Interviewer: The target is a structural head protein: MSTVAQLSIYVKQFVRLNLKDEDVILTDGEKWNIFVLNKNKLLIRDSDRIVVTTIDYDSFGKIIKIDHSDFVNSSMATDKAYEVLKTYIAHRYGV

The starting antibody Fv, numbered sequentially along each chain, is: VH: EVKLVESGPELKKPGETVKISCKASGFTFTDYDINWVKQAPGKGLKWMGWIDADKGKTTYADDFKGRFAFSLETSASTAYLQINNLKNEDTATYFCARQDKRDDSLDYWGQGTTLTVSS VL: DIVMTQAPATLSVTPGDRVSLSCRASQSILVVLYWYQQKSHESPRLLLKYAENLASGIPSRFSGSGSGSDFTLTINSVEPEDVGMYYCQNYHNRRITFGGGTKLEIK

The two are predicted to dock like this:
Amino acid sequence: MSTVAQLSIYVKQFVRLNLKDEDVILTDGEKWNIFVLNKNKLLIRDSDRIVVTTIDYDSFGKIIKIDHSDFVNSSMATDKAYEVLKTYIAHRYGV
Amino acid sequence: EVKLVESGPELKKPGETVKISCKASGFTFTDYDINWVKQAPGKGLKWMGWIDADKGKTTYADDFKGRFAFSLETSASTAYLQINNLKNEDTATYFCARQDKRDDSLDYWGQGTTLTVSS
Amino acid sequence: DIVMTQAPATLSVTPGDRVSLSCRASQSILVVLYWYQQKSHESPRLLLKYAENLASGIPSRFSGSGSGSDFTLTINSVEPEDVGMYYCQNYHNRRITFGGGTKLEIK
Repeated sequence: MSTVAQLSIYVKQFVRLNLKDEDVILTDGEKWNIFVLNKNKLLIRDSDRIVVTTIDYDSFGKIIKIDHSDFVNSSMATDKAYEVLKTYIAHRYGV
Repeated sequence: EVKLVESGPELKKPGETVKISCKASGFTFTDYDINWVKQAPGKGLKWMGWIDADKGKTTYADDFKGRFAFSLETSASTAYLQINNLKNEDTATYFCARQDKRDDSLDYWGQGTTLTVSS
Repeated sequence: DIVMTQAPATLSVTPGDRVSLSCRASQSILVVLYWYQQKSHESPRLLLKYAENLASGIPSRFSGSGSGSDFTLTINSVEPEDVGMYYCQNYHNRRITFGGGTKLEIK
């Protein structure tokens, strides 16, 4: 399963659980942030609140579009977005 | 009820020093960053930098490294802009603005302090 | 270093017109773009956040669009009180950059 396919699973869970903005501490101690814009866009932000990835999604959590900052490798940014969402959901709901 | 109130107009001569204050009310001062923005007469907005009201960490725009210093008096919910060795080109209106740490917008601005530097 | 370029420099319009103001970034900034209005002798006022999210208290005739490097502020039906300067602004790497501004005037 591709990282994009894995990311889609967690975005759907994010929507289903009506989750909100929150800081996320990864296992390596890095601080990241999930910011929800207009109930249809997730901004994945680093510790300086720099937007690294945007994820557009529909009301059911289906991903419409993923965009990454030009200042990061897109494969690494997708992996990071997945890690951030996975960590957030796992910490709150044990999944 | 959120307010940023800046100190009054200043008339200075080249070589002097000015200290502009920006007093905040209606919000928790340490939850925001305070930005300073210069607007020369008839010109656009030019970002000078910001100060973290919690930790006092500063970032200066490249054009404002040197004669410009940001500081805080946290107990008074006040930010300061000091300009040393004033030059005629420092003639401008100086705004303070708070930066919302959630969305990074400059959502509330002071009324501006007009500084005139002339011989 | 991100450069924000606004066009046109001046836009002369008739009340009731639908107008669009352009803001272009030298590199992709995703949706990290803010719009401000500054009326004569006033402080700037936040209009839009993250390209399209209307700030509190801003009339619905204002809207924004764009992502990446090309952004537009639209005023659906211009009113006389909309006269003033309009600035786009980006936040990147702890730095803020303003565009040069577009002057909106009634003619």

Designer: All structures and binding effects here are computed rather than measured, so they may be mistaken.

Interviewer: The first candidate is VH R102Y, in CDR-H3. That arginine rests against target F35 and makes a backbone hydrogen bond to R45. What happens?

Designer: It scores level with the starting design, which remains the reference, our best so far. Tyrosine keeps both contacts and adds a hydrogen bond to target D21, with no evident benefit.

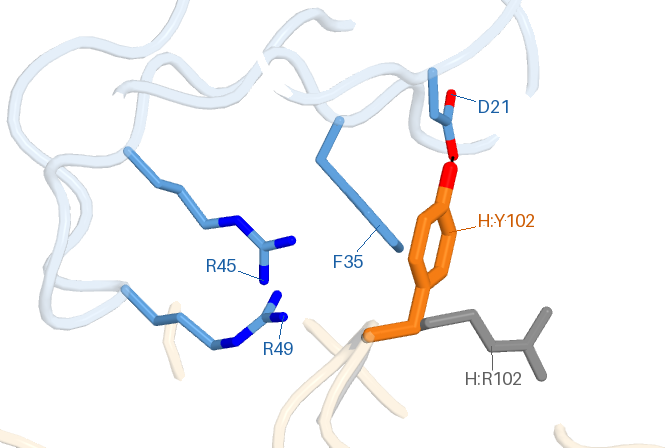
VH R102Y near target D21, F35 and R45, with the old side chain gray, the new one orange and target residues blue. The close-ups each come from a single predicted structure, whose polar contacts are dashed; the description keeps to bonds found in a majority of the models.

Interviewer: What about VL Y50L? This CDR-L2 tyrosine lies on target F35, L37 and L43 and hydrogen-bonds to R45.

Designer: That is predicted to destabilize the complex, and no reliable pose emerges. Leucine is hydrophobic, but may be too small to cover the patch as a flat ring does.

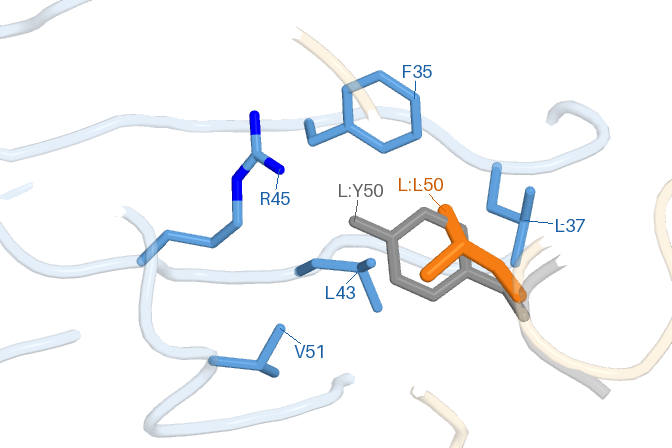
VL Y50L beside target F35, L37, L43 and R45.

Interviewer: Next is VL Q27V+L30I, in CDR-L1. Q27 touches target F71, while L30 nestles among V51, T54, D67, H68 and S69.

Designer: The pair scores below the reference, with the binder's placement uncertain. Both new residues branch close to the backbone, which could spoil the fit, but either might be responsible.

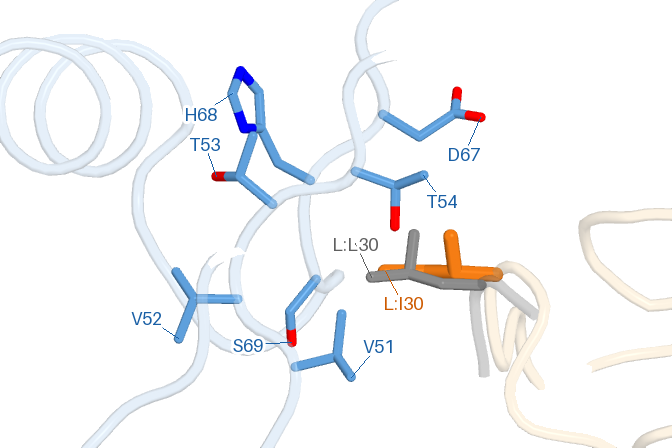
VL L30I among target V51, T54, D67, H68 and S69.

Interviewer: And VL L30I+N93Q? The same leucine changes, along with a CDR-L3 asparagine that only grazes target I50.

Designer: This also falls below the reference and gives no dependable structure. Suspicion turns to the shared L30I, though N93Q isn't cleared.

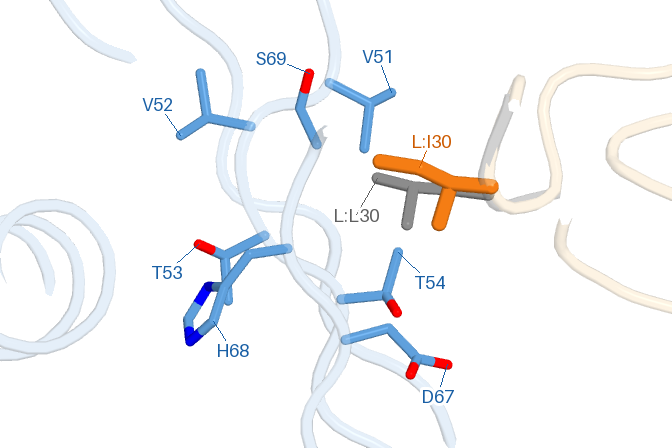
VL L30I with target V51, T54 and D67 to S69.

Interviewer: VL Y50N puts a small amide where the ring meets target F35, L37 and L43. How does it fare?

Designer: It is expected to destabilize the complex, and the binding mode is unresolved. Asparagine can form hydrogen bonds, but presumably offers too little nonpolar surface for this patch.

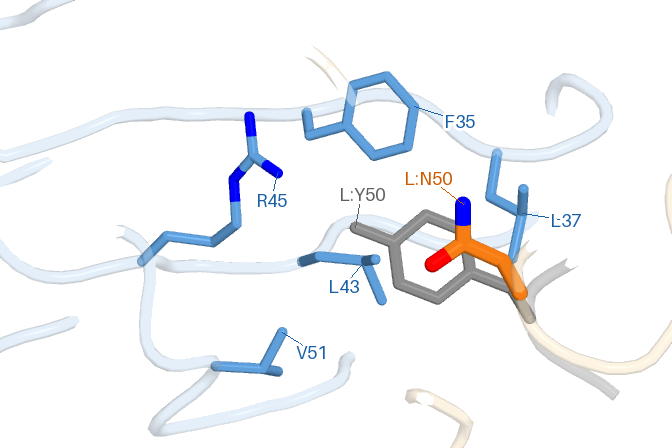
VL Y50N facing target F35, L37, L43 and R45.

Interviewer: Nearby, VL N53 leans on target L37. What does VL N53Y do?

Designer: It scores below the reference. A bulky ring might crowd this edge of the interface, but without a trustworthy pose that is a guess.

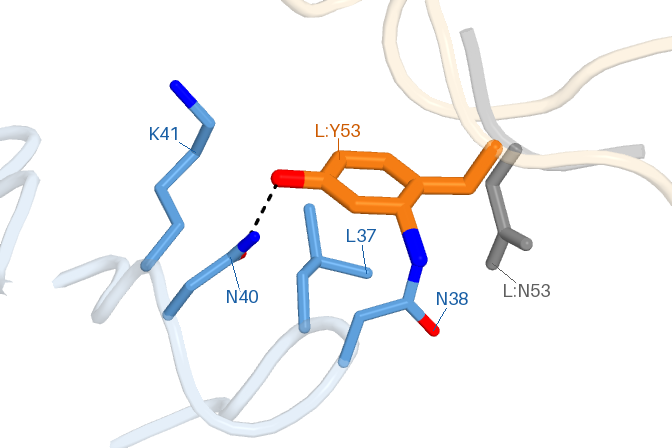
VL N53Y near target L37, N38, N40 and K41.

Interviewer: Then VL Y50I, again replacing the tyrosine on the hydrophobic patch beside target R45?

Designer: The prediction is a less stable complex, with no settled pose. Leucine, asparagine and isoleucine all lack an aromatic ring and a hydroxyl, so either loss could matter.

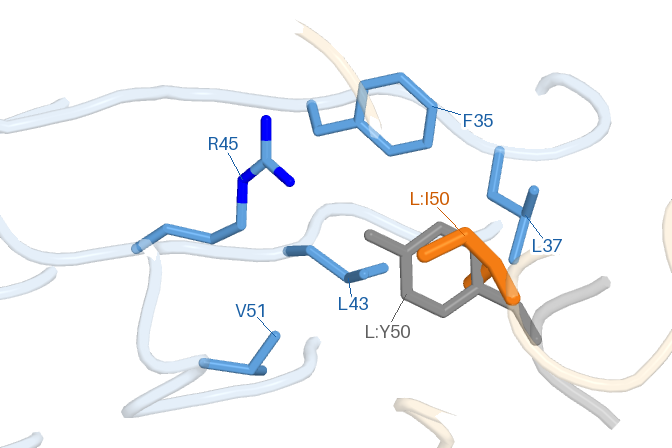
VL Y50I against target F35, L37, L43 and R45.

Interviewer: VH K101D reverses a charge in CDR-H3. The lysine's link to target R49 is a backbone hydrogen bond.

Designer: The candidate scores about the same, so the reference stands. The bond survives, and VH D104 now lies against R49. A backbone contact probably depends little on the side chain.

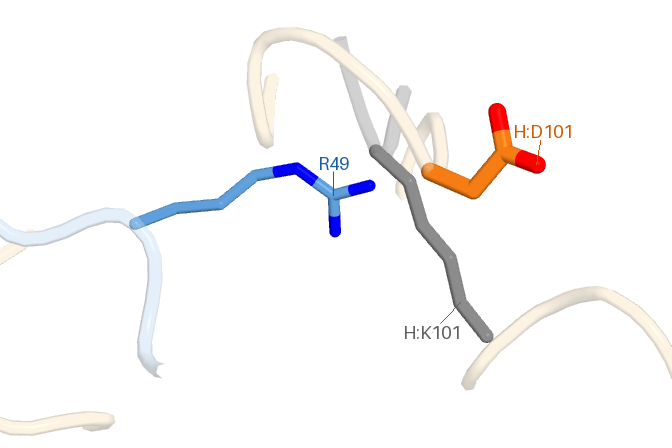
VH K101D next to target R49.

Interviewer: In the same loop, VH D104 only brushes target R45 and R49. What about VH D104Q?

Designer: This is predicted to stabilize the complex and becomes the reference. Glutamine hydrogen-bonds to R45 and lies along R49, while VL Y91 gains a hydrogen bond to the backbone of target D48. Reach seems to matter more than a negative charge, even beside arginines.

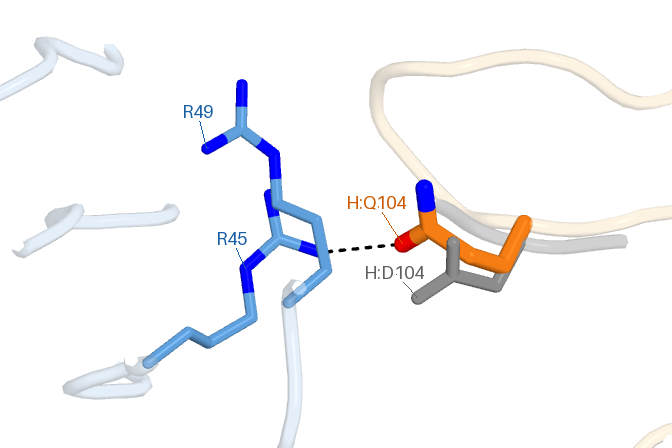
VH D104Q near target R45 and R49.

Interviewer: Now VL H92I, where the CDR-L3 histidine sits against target F71?

Designer: It scores above the reference and is carried forward. Isoleucine itself only skims target S69, but VL Y91 and R94 settle onto target I50, and VL N93 onto F71. The new hydrogen bonds from VH Q104 and VL Y91 disappear, so the gain may come from better packing of the loop.

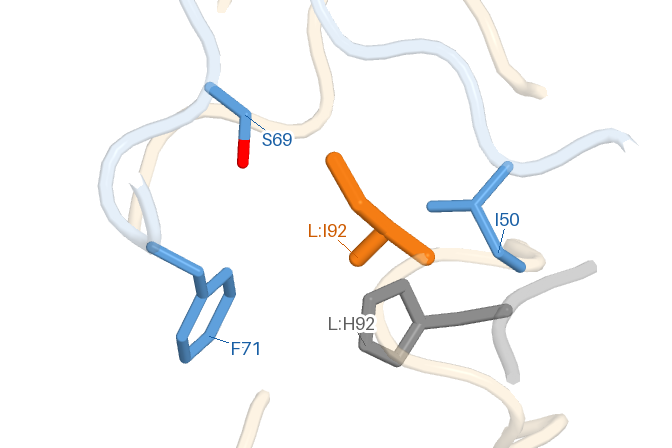
VL H92I near target I50, S69 and F71.

Interviewer: Suppose that isoleucine, with its light touch on target S69, becomes asparagine: VL I92N.

Designer: That scores lower, so isoleucine stays. Asparagine hardly reaches target I50. VL Y91 leaves I50, VL N93 leaves F71, and VL E52 loses a hydrogen bond to target N38. This supports the idea that isoleucine positions its neighbors.

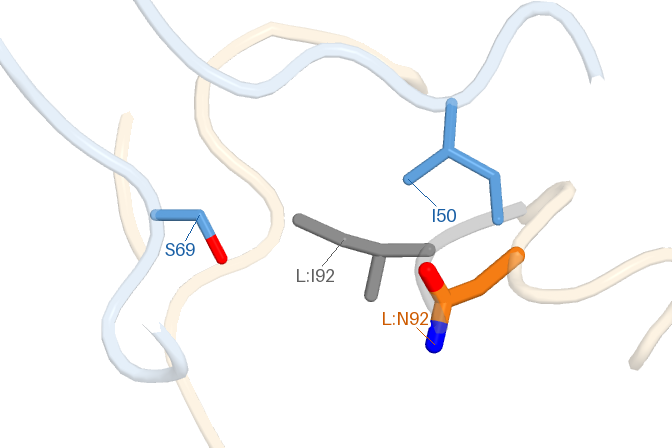
VL I92N beside target I50 and S69.

Interviewer: How about VH Q104N + VL N93Y? The glutamine lies along target R49, and the asparagine on F71.

Designer: Together they are predicted to destabilize the complex. VH N104 trades its packing for a hydrogen bond to the R49 backbone, VL Y93 still touches F71, and VL L30 loses target S69. A shorter side chain at VH 104 may be the cost, but the mutations can't be separated.

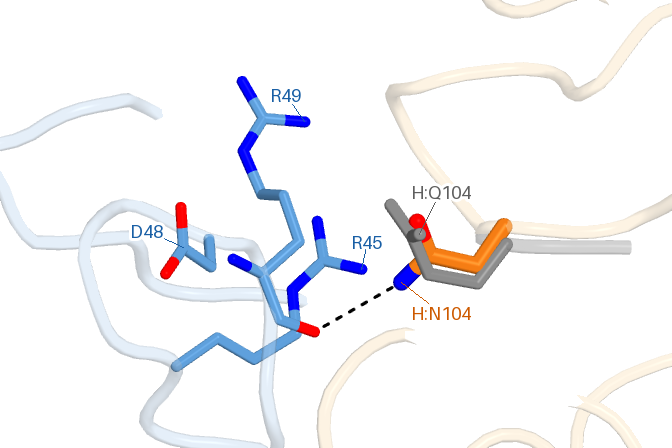
VH Q104N near target R45, D48 and R49.

Interviewer: Next comes VL L30I+R94K. The leucine fills its site by target V51 and H68, and the arginine contacts I50 and forms a salt bridge with D48.

Designer: This lands far below the reference, without a credible pose. Every candidate containing L30I has lost ground, suggesting the site prefers leucine's shape, though that mutation never appears alone. Lysine may add to the damage by lacking arginine's broad, hydrogen-bonding tip.

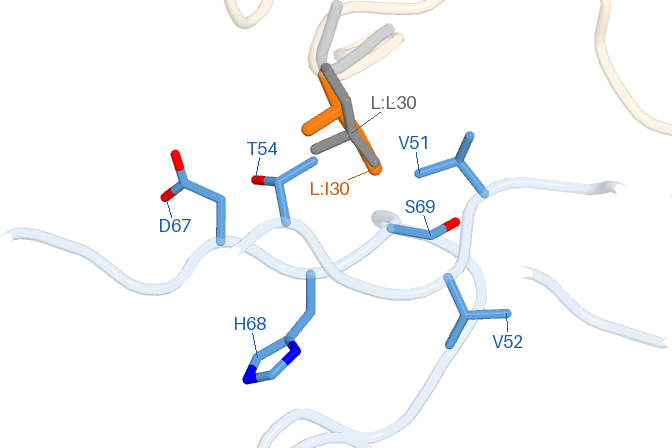
VL L30I surrounded by target V51, T54, D67, H68 and S69.

Interviewer: What of VH D52N + VL Y50F? The CDR-H2 aspartate has no lasting target contact, and the tyrosine still covers the hydrophobic patch and bonds to target R45.

Designer: The pair is predicted to stabilize the complex and becomes the reference. Phenylalanine keeps target F35, L37 and L43 while giving up the R45 bond, so the ring appears to be what the other replacements lacked. VL I2 reaches target F71, and VL Y91 regains its bond to the D48 backbone. VH N52 still makes no steady contact, but neither mutation can take sole credit.

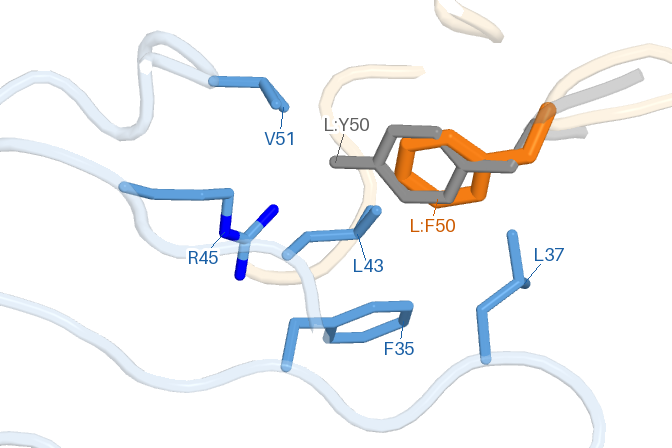
VL Y50F beside target F35, L37, L43 and R45.

Interviewer: In this reference, VH R102 has a salt bridge with target D21 alongside its F35 and R45 contacts. What does VH R102K do?

Designer: It scores essentially level and isn't kept. The salt bridge goes, while the F35 packing and the backbone bond to R45 remain. Arginine, tyrosine and lysine all provide those two, which probably explains the tolerance.

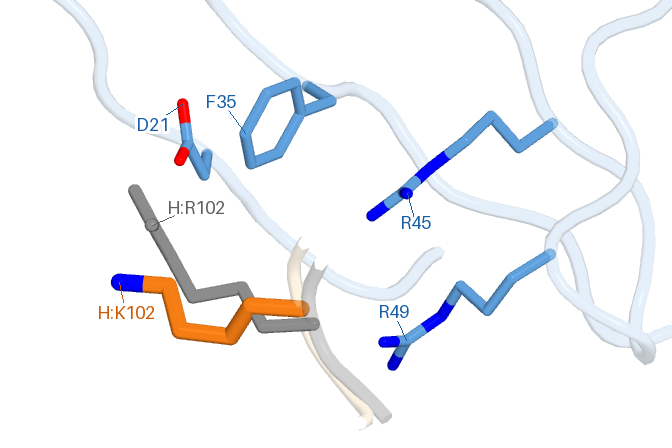
VH R102K near target D21, F35 and R45.

Interviewer: And VH K101E, at the lysine with the backbone bond to target R49?

Designer: Predicted stability is about unchanged, so lysine stays. Glutamate forms a salt bridge with R49 in place of that bond, and the exchange may simply break even.

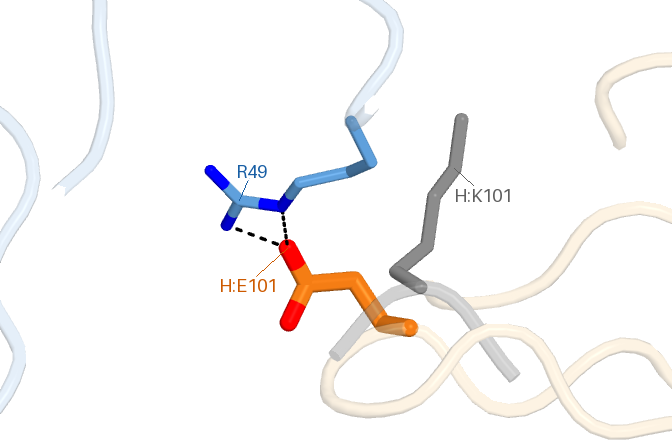
VH K101E next to target R49.

Interviewer: VL R94 now has salt bridges with target D46 and D48 and touches I50. What happens with VL R94H?

Designer: It scores neither clearly above nor below, and arginine is retained. Histidine lies against D48 and hydrogen-bonds to it, but loses the salt bridges and I50. The contacts don't explain why that costs so little.

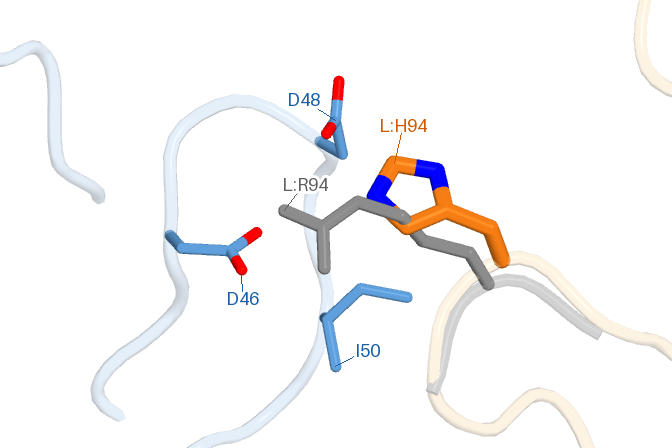
VL R94H near target D46, D48 and I50.

Interviewer: Then VH R102K + VL Y91H? The arginine contacts target D21, F35 and R45, and the tyrosine rests on I50 and bonds to the D48 backbone.

Designer: This scores above the reference and replaces it. Lysine keeps the arginine's contacts, this time including the D21 salt bridge. Histidine stays on I50, while VH Q104 takes over hydrogen bonding to the D48 backbone, perhaps given room by the smaller ring. Since R102K alone is neutral, the gain likely comes from Y91H or the combination.

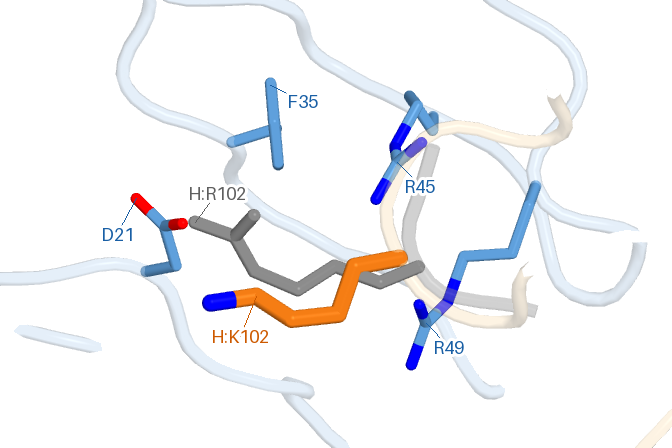
VH R102K with target D21, F35 and R45.

Interviewer: Which design is best overall?

Designer: That one, carrying VH D52N+R102K+D104Q and VL Y50F+Y91H+H92I. It scores far above the start, with a confidently predicted interface: VH: EVKLVESGPELKKPGETVKISCKASGFTFTDYDINWVKQAPGKGLKWMGWINADKGKTTYADDFKGRFAFSLETSASTAYLQINNLKNEDTATYFCARQDKKDQSLDYWGQGTTLTVSS VL: DIVMTQAPATLSVTPGDRVSLSCRASQSILVVLYWYQQKSHESPRLLLKFAENLASGIPSRFSGSGSGSDFTLTINSVEPEDVGMYYCQNHINRRITFGGGTKLEIK

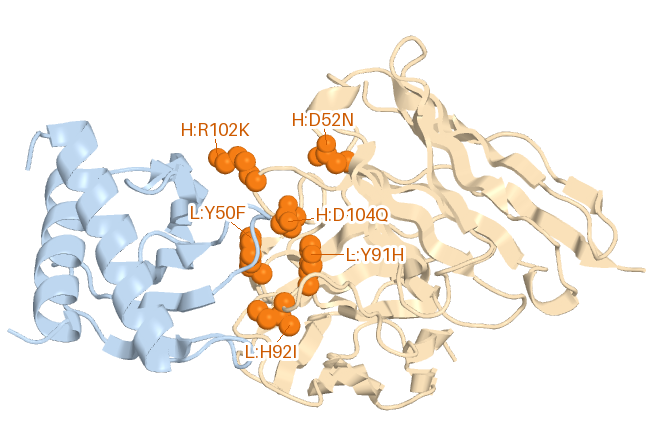
The whole final complex, with the target pale blue, the binder pale orange and side chains that differ from the start as orange spheres.

Interviewer: So what does this target want from a binder?

Designer: The predictions favor an aromatic ring at VL 50 over target F35, L37 and L43, with no hydroxyl needed, and leucine at VL 30 between target V51 and the D67 to S69 stretch. They favor glutamine at VH 104 to reach target D48 and R49. In CDR-L3, they prefer isoleucine at VL 92, apparently helping the loop cover target I50 and F71, and histidine at VL 91, at least alongside VH K102.

Charge seems less decisive: VH 101 accepts either sign, VH 102 takes various long or aromatic side chains against target F35, and VL 94 accepts arginine or histidine by target D48. The predictions argue against nonaromatic residues at VL 50, tyrosine at VL 53 and asparagine at VL 92. Less certainly, because they appear only in pairs, isoleucine at VL 30 and asparagine at VH 104 are also best avoided.